# Fitting a nanobody to a DUF3168 protein

Where oily and charged side chains share a helical surface, a binder must cover the former without stranding the latter away from water. This was the problem posed by a DUF3168 domain-containing protein from Sphingomonadaceae.

Target sequence: MSGADVVTGSDIIGALLRGYEPLTRFVPSDRIKAGRLGTTPLPALVITMISSVDRQTLKRGRMVRRTDRISVTVRAESHRDRKFAIRLIRLACADRTGRIAGAERVSVLTAGKGPEVDGPADSFEQAQDFKVSFDEPAF

Starting nanobody (VHH): DVQLVESGGGLVQPGGSLRLSCAASESLSISELMAWYRQGPGEQRELVAVIIDDDLTYYADSVKGRFTISRDNAKNMVYLLMSNLRPEDTAVYYCNRSKNGPWGQGTQVTVSS

Here is the predicted structure of the unmutated complex.
């Protein structure tokens, strides 16, 4: 991410996922995708931004507080692999704070799990959602 | 801080068995991830086995079917039972909690004929 680009909640979640070795041993970093999985080998994860909200303070500063709702969807070959991946995703991301992926005052909270559903080619899918709050430069 | 101390390593012949132990200074949460890693000579530290809860386990392909991770929360212990050991299993073995670091001293396992 260049200094001119705005960091997103997806970038923050991606950094946390790729930085957690127990997860990347199970789901290699090249199987952690933004947007679409396509024909990615399983198990795999896709990171999707659901929504983004920012809040300005009454005293205008150089920063605004932004909250992104991010969904991390697992696609796996079995029910067990899906459960294992969801637990690893939560361990990697939940309750993380600080400076992450270049964003300041990051706070990551879980925001619910989606249903367990069937995916393509008899795969097993489930999403874990997060609310990612951080300071963003105001321009 | 929870301290983790590895033990049970030693010299063993190929095909032999060892049980490694990881003692925690405080009670371990059953929901916490516990893992064994190893680092061979001149190699990067690699994940060997993971346990979440009492029964959700994962093994590296190189040890699958030969190693078993388990935990005894009443004793604040995590174990790695290693069977049918090979020279390639020679390494310093470390246990760790759900997040990166800090690392303990480890316990040396040497498999040689």
């Amino acid at each position: 991410m260049s200094g001119a680009d705005v960091v997103t909640g997806s970038d923050i979640i991606g950094a946390l996922l790729r930085g957690y070795e127990p997860l990347t041993r199970f789901v290699p970093s090249d199987r952690i995708k933004a947007g679409r999985l396509g024909t990615t080998p399983l198990p795999a994860l896709v990171i999707t931004m659901i929504s983004s909200v920012d809040r300005q303070t009454l005293k205008r500063g150089r920063m605004v507080r932004r909250t992104d709702r991010i969904s991390v969807t697992v696609r796996a070959e079995s029910h067990r692999d899906r459960k294992f991946a969801i637990r690893l995703i939560r361990l990697a991301c939940a309750d993380r704070t600080g400076r992450i992926a270049g964003a300041e005052r990051v706070s990551v909270l879980t925001a619910g799990k989606g249903p367990e559903v069937d995916g393509p080619a008899d795969s097993f899918e489930q999403a874990q959602d997060f609310k990612v709050s951080f300071d963003e430069p105001a321009f | 801080d929870v301290q983790l101390v590895e033990s049970g390593g030693g010299l063993v012949q190929p095909g032999g068995s060892l049980r490694l132990s990881c003692a925690a200074s405080e009670s371990l949460s059953i929901s916490e991830l516990m893992a064994w890693y190893r680092q061979g000579p001149g190699e990067q530290r690699e994940l060997v086995a993971v346990i979440i809860d009492d029964d959700l386990t994962y093994y590296a392909d190189s040890v699958k079917g030969r190693f078993t991770i388990s935990r005894d929360n009443a004793k604040n212990m995590v174990y790695l039972l290693m069977s049918n050991l090979r020279p390639e299993d020679t390494a310093v073995y470390y246990c760790n909690r759900s997040k990166n670091g800090p690392w303990g001293q480890g316990t040396q396992v040497t498999v040689s004929s």

All structures and outcomes here came from a predictive model, not from measurement, and real binding may differ. Residues are numbered sequentially along each chain, and mutations always refer to the binder.

## 1. S31→D/L33→R/I52→K

The first candidate placed charges at S31 and L33 in CDR1 and I52 in CDR2. Their original contacts were unknown, since the starting nanobody could not be reliably placed on the target. The combination was predicted to bind more weakly. Its placement was also uncertain, leaving no structural explanation.

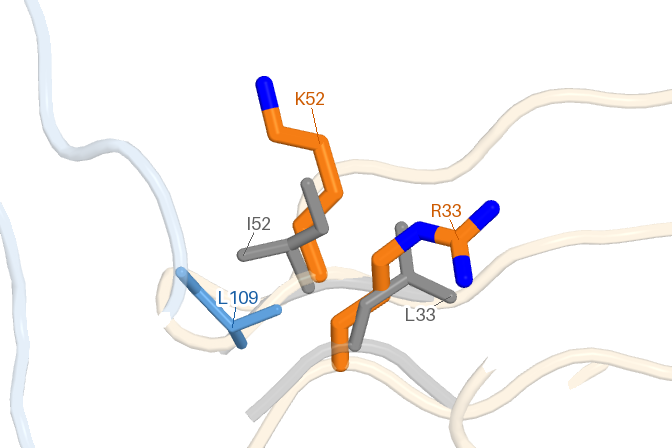
L33→R and I52→K near target L109, with the old binder laid onto the new pose; old side chains are gray, new ones orange and target residues blue. Each close-up shows one of several predicted models, with close polar atoms joined by dashes; the text counts only contacts that most of the models share.

## 2. Y58→W

Again in the starting nanobody, CDR2 residue Y58, with no assignable contacts, became tryptophan. This candidate was predicted to bind far more tightly and became the running best. W58 lay against target R25, F26 and F84. The larger ring system probably anchored the binder by covering the phenylalanines and the neighboring arginine.

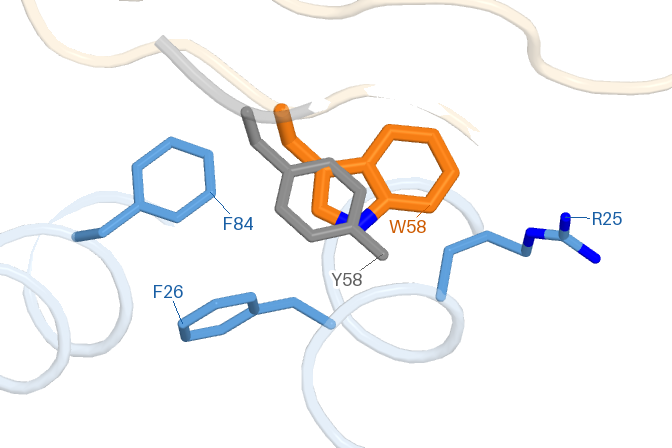
Y58→W beside target R25, F26 and F84.

## 3. D55→K

Binder D55, which grazed target R80 and K83, had its charge reversed. The mutation was computed to be unfavorable. K55 made no lasting contact, plausibly because these basic neighbors repelled it.

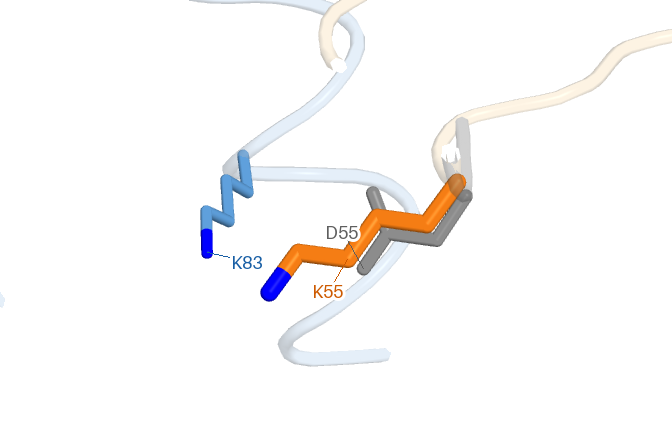
D55→K beside target K83.

## 4. T57→I/S98→G/K99→R

The backbone of binder T57 hydrogen-bonded to target R80; in CDR3, S98 had no regular partner and K99 rested on target E21. Mutating all three was predicted to improve binding, and the set was carried forward.

I57 kept the backbone bond, the G98 backbone bonded to target Y20, and R99 lay against target Y20, L91 and R96. These gains may have outweighed repulsion between the arginines, though no single mutation could be credited.

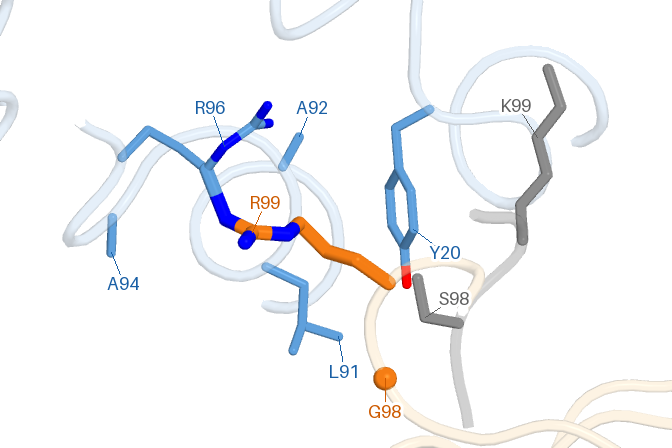
K99→R and S98→G near target Y20, L91 and R96, with the old binder laid onto the new pose.

## 5. G98→K

Lysine replaced G98, whose backbone bonded to target Y20. The change was predicted to be deleterious. That bond survived, but binder R99 lost its packing against Y20, suggesting that a side chain at 98 disturbed its neighbor.

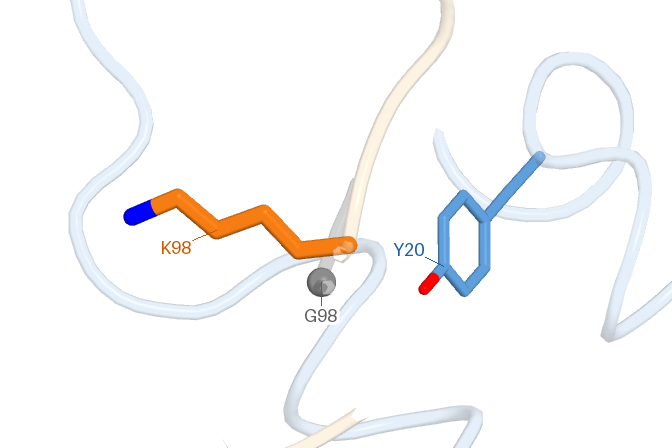
G98→K beside target Y20.

## 6. D55→N

Binder D55, now bonded through its backbone to target R80, was exchanged for its uncharged amide. This was predicted to be neutral, and the running best kept aspartate. N55 only brushed R80, so neither the charge nor that bond appeared essential here.

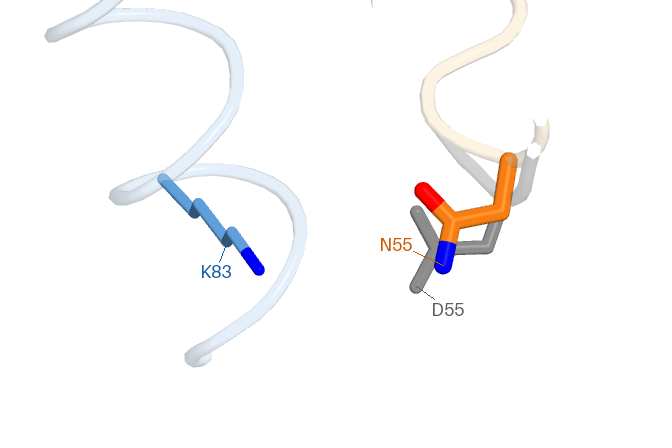
D55→N beside target K83.

## 7. L33→V/D55→N/R99→K

This candidate repeated D55→N near target R80, shortened L33, which touched target L91, and replaced R99, which met target Y20, L91 and R96. It was predicted to bind much more weakly.

V33 still reached L91 and K99 bonded to its backbone, but the arginine's packing was gone. Binder S31 and L56 also lost contacts with target R87 and K83, respectively, although binder E32 gained a salt bridge to R87. Since D55→N alone was tolerated, the other mutations seemed likelier causes.

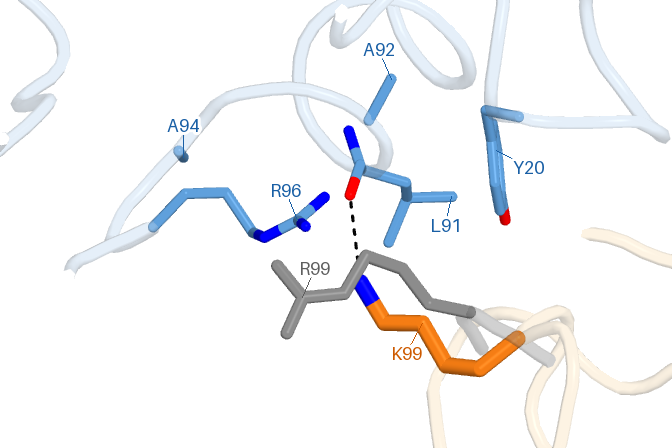
R99→K near target Y20, L91 and R96.

## 8. S31→N/D53→S/W58→I

Target R87 was held by the binder's S31 backbone and a salt bridge from D53, while W58 covered target R25 and F84. Replacing all three was computed to be strongly unfavorable.

N31 and I58 kept their predecessors' partners, but S53 had none. Binder L47 and L56 slipped off target R25 and K83, respectively, while binder V50 reached target P22. Leaving R87 without its counter-charge and shrinking residue 58 may both have contributed.

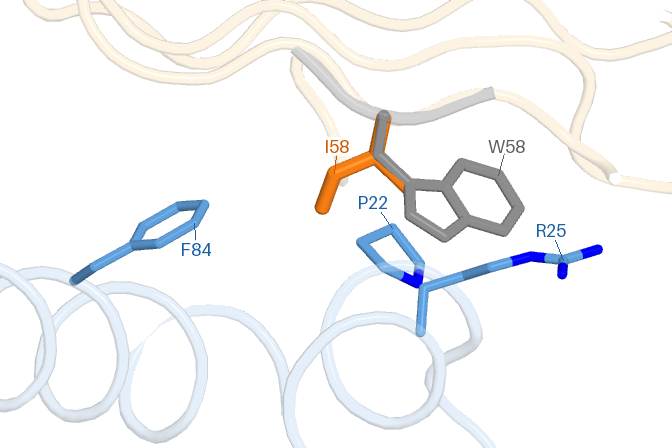
W58→I near target P22, R25 and F84, with the old binder laid onto the new pose.

## 9. L28→I

In CDR1, L28 had no persistent target contact and was swapped for its isomer. Predicted binding was essentially unchanged, and leucine stayed. I28 also remained outside the interface, where branching presumably mattered little.

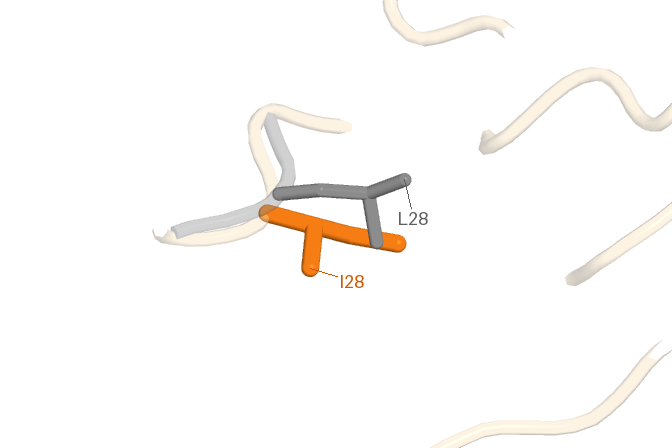
L28→I, with no target residue close enough to draw.

## 10. S31→G/D54→S/W58→M

These mutations altered S31, backbone-bonded to target R87; D54, which had no partner; and W58, on target R25 and F84. Together they were predicted to be neutral and were not adopted.

G31 lost the bond, S54 stayed free and binder L47 left target P22, but M58 contacted target R25, F26 and F84. Long, flexible methionine apparently could stand in for tryptophan in this combination.

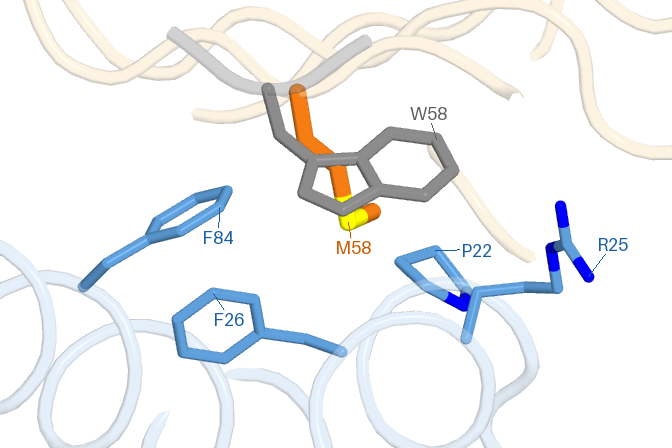
W58→M among target P22, R25, F26 and F84.

## 11. S31→N/W58→R/N100→D

Arginine replaced W58 over target R25 and F84, alongside mutations at S31, bonded to target R87, and the unengaged N100. The set was predicted to impair binding.

N31 kept the backbone bond and D100 found no partner. R58 touched target F26 and F84 and formed a salt bridge with target D81. That bridge may not have repaid the cost of putting a charge against aromatic rings, although this mutation was not tested alone.

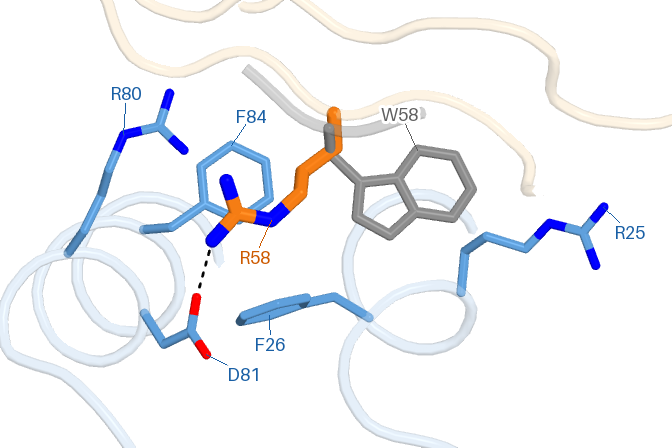
W58→R near target R25, F26, D81 and F84.

## 12. S31→D

Binder S31, with its backbone bond to target R87, became aspartate. Computed binding stayed about level, so serine remained. D31 preserved the bond but formed no salt bridge, which may explain why the extra charge added little.

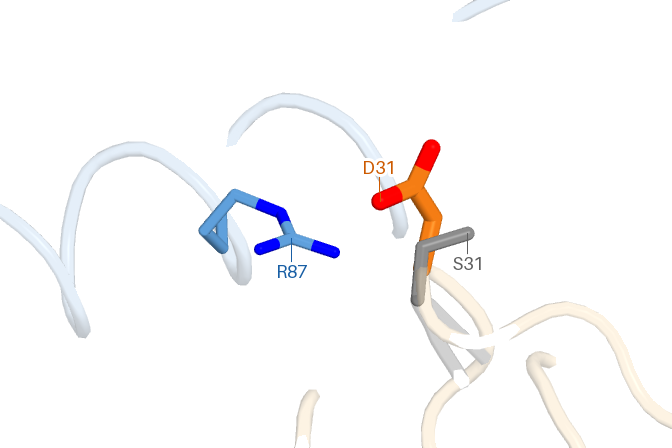
S31→D beside target R87.

## 13. I52→L/D53→E/L56→I

Three conservative mutations fell in CDR2, where I52 touched target F84 and R87, D53 paired with R87, and L56 touched target K83 and F84. They were predicted to be severely deleterious. The binder could no longer be placed reliably. Exact side-chain shape may matter in this loop, but no contacts were available to confirm it.

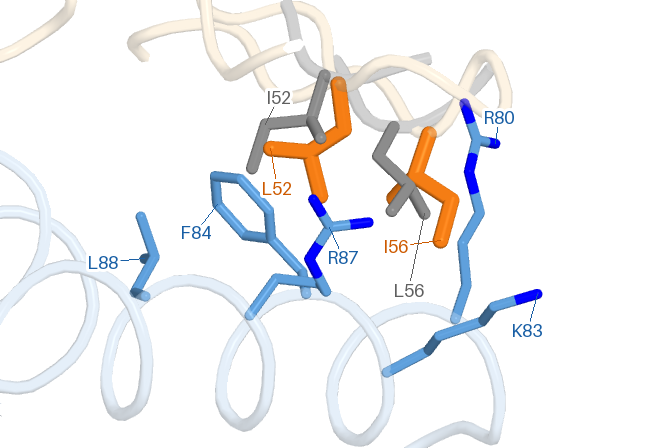
I52→L and L56→I near target K83, F84 and R87.

## 14. S31→R/L33→P/R99→T

Before mutation, binder S31 bonded to target R87, L33 rested on target L91, and R99 met target Y20, L91 and R96. Much weaker binding was predicted for the candidate, which had no dependable pose. Charge repulsion, proline's backbone constraint and threonine's short reach were all possible, unseparated causes.

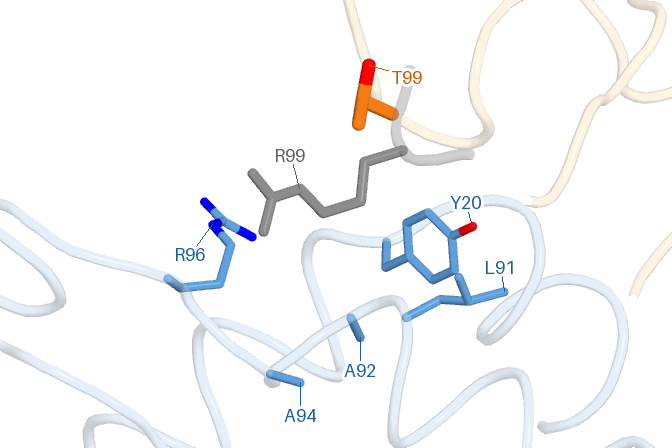
R99→T near target Y20, L91 and R96.

## 15. L33→R/V50→R/I52→L

Arginines replaced L33, on target L91, and V50, on target F84, while leucine replaced I52, on target F84 and R87. The result was computed to be highly unfavorable, with no trustworthy placement. Forcing bulky charges into a nonpolar contact was a plausible reason, though I52→L could also have contributed.

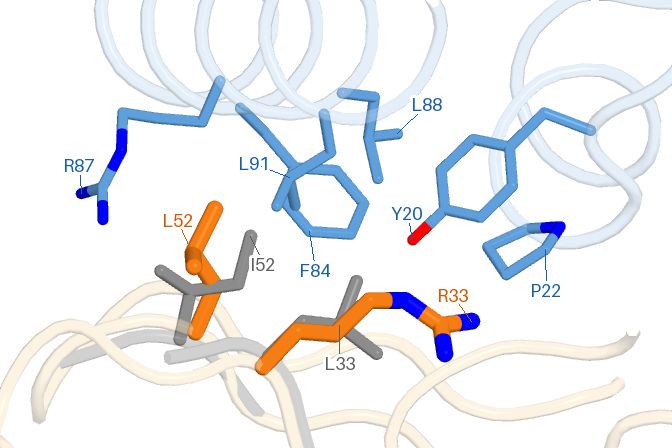
L33→R and I52→L near target F84, R87 and L91, with the variant laid onto the earlier pose.

## 16. S31→D/D53→S/D54→S

This candidate added an acid at S31, backbone-bonded to target R87, and removed those at D53, salt-bridged to R87, and D54, which was unengaged. It was predicted to bind more tightly and became the running best.

D31 kept the backbone bond and now also packed against R87 and formed a salt bridge with it. Neither serine engaged the target, but binder D55 gained a salt bridge to target K83. Because S31→D alone had been neutral, removing the CDR2 acids probably freed R87 to pair with D31.

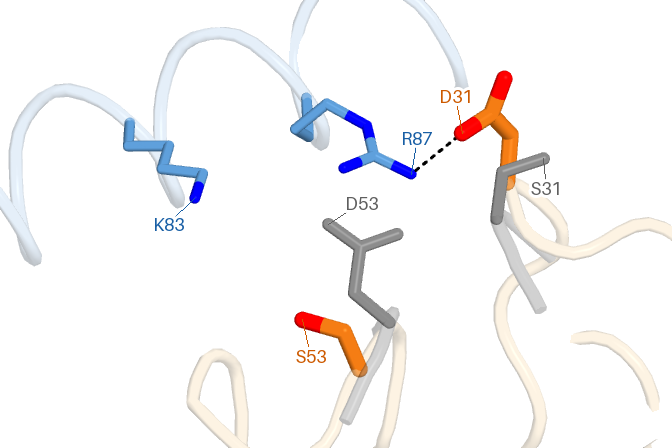
S31→D and D53→S near target K83 and R87.

## 17. D31→Y/D55→Y/L56→I

Tyrosines replaced D31, paired with target R87, and D55, which held target R80 and K83; isoleucine replaced L56, on target K83 and F84. This was predicted to impair binding greatly.

Neither tyrosine settled on the target, and I56 shifted to target F84 and R87. The lost aspartate contacts likely mattered, and a new bridge from binder E32 to R87 did not compensate.

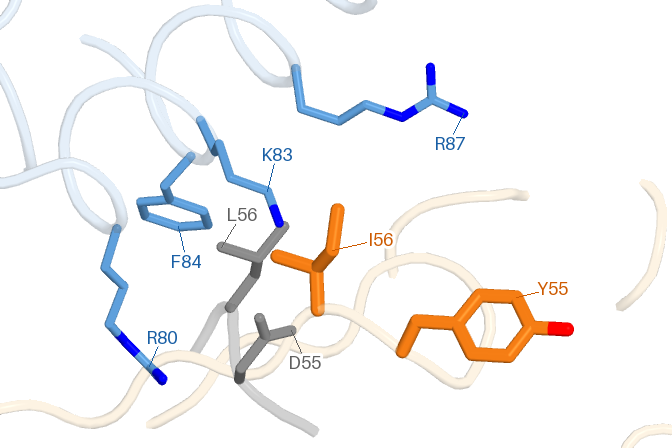
L56→I and D55→Y near target R80, K83, F84 and R87.

## 18. I52→V/L56→V/G98→Y

Valines shortened I52 and L56, which together covered target K83, F84 and R87, and tyrosine replaced G98, which skimmed target Y20 and P22. The candidate was predicted to bind far more weakly. Without a reliable pose, thinner packing around F84 and crowding in CDR3 remained conjectures.

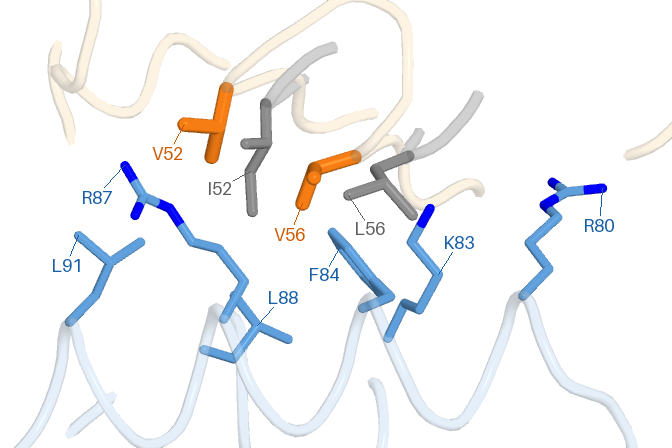
L56→V and I52→V near target K83, F84 and R87.

## The final design and the site's preferences

Candidate 16 was the best overall, carrying S31→D/D53→S/D54→S/T57→I/Y58→W/S98→G/K99→R. It was predicted to bind far more tightly than the start, through a confidently modelled interface.

Final sequence: DVQLVESGGGLVQPGGSLRLSCAASESLSIDELMAWYRQGPGEQRELVAVIISSDLIWYADSVKGRFTISRDNAKNMVYLLMSNLRPEDTAVYYCNRGRNGPWGQGTQVTVSS

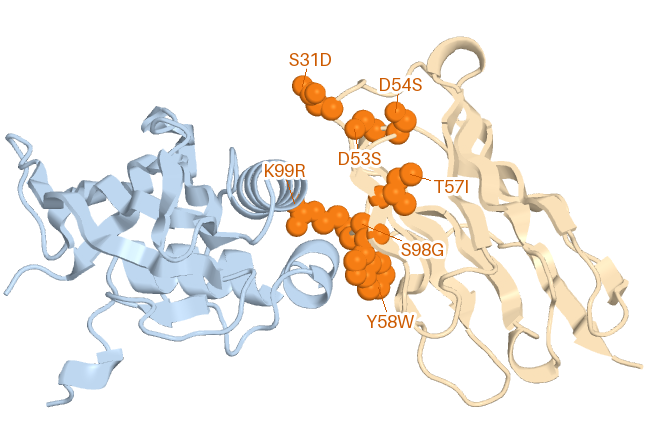
The final complex, with the target pale blue, the binder pale orange and side chains that differ from the start as orange spheres.

The predictions favored a nonpolar center around target F84, supplied by binder I52, L56 and W58. Tryptophan at 58 gave the only gain traced to a single mutation, and methionine was tolerated in one combination. Binder L33 extended the packing to target P22 and L91, and framework L47 to target E21, P22 and R25.

Around this center, they favored well-placed acids over more numerous ones: binder D31 facing target R87 once D53 and D54 were serines, and D55 facing target K83. The backbones of binder residues 55 and 57 held target R80. In CDR3, the preference was for glycine at 98 beside arginine at 99, which reached target Y20 and the L91 backbone.

The predictions disfavored lysine at binder positions 55 and 98. On the less direct evidence of combined mutations, they also argued against arginine at 33, 50 or 58, replacing R99, and reshaping I52 and L56, even conservatively.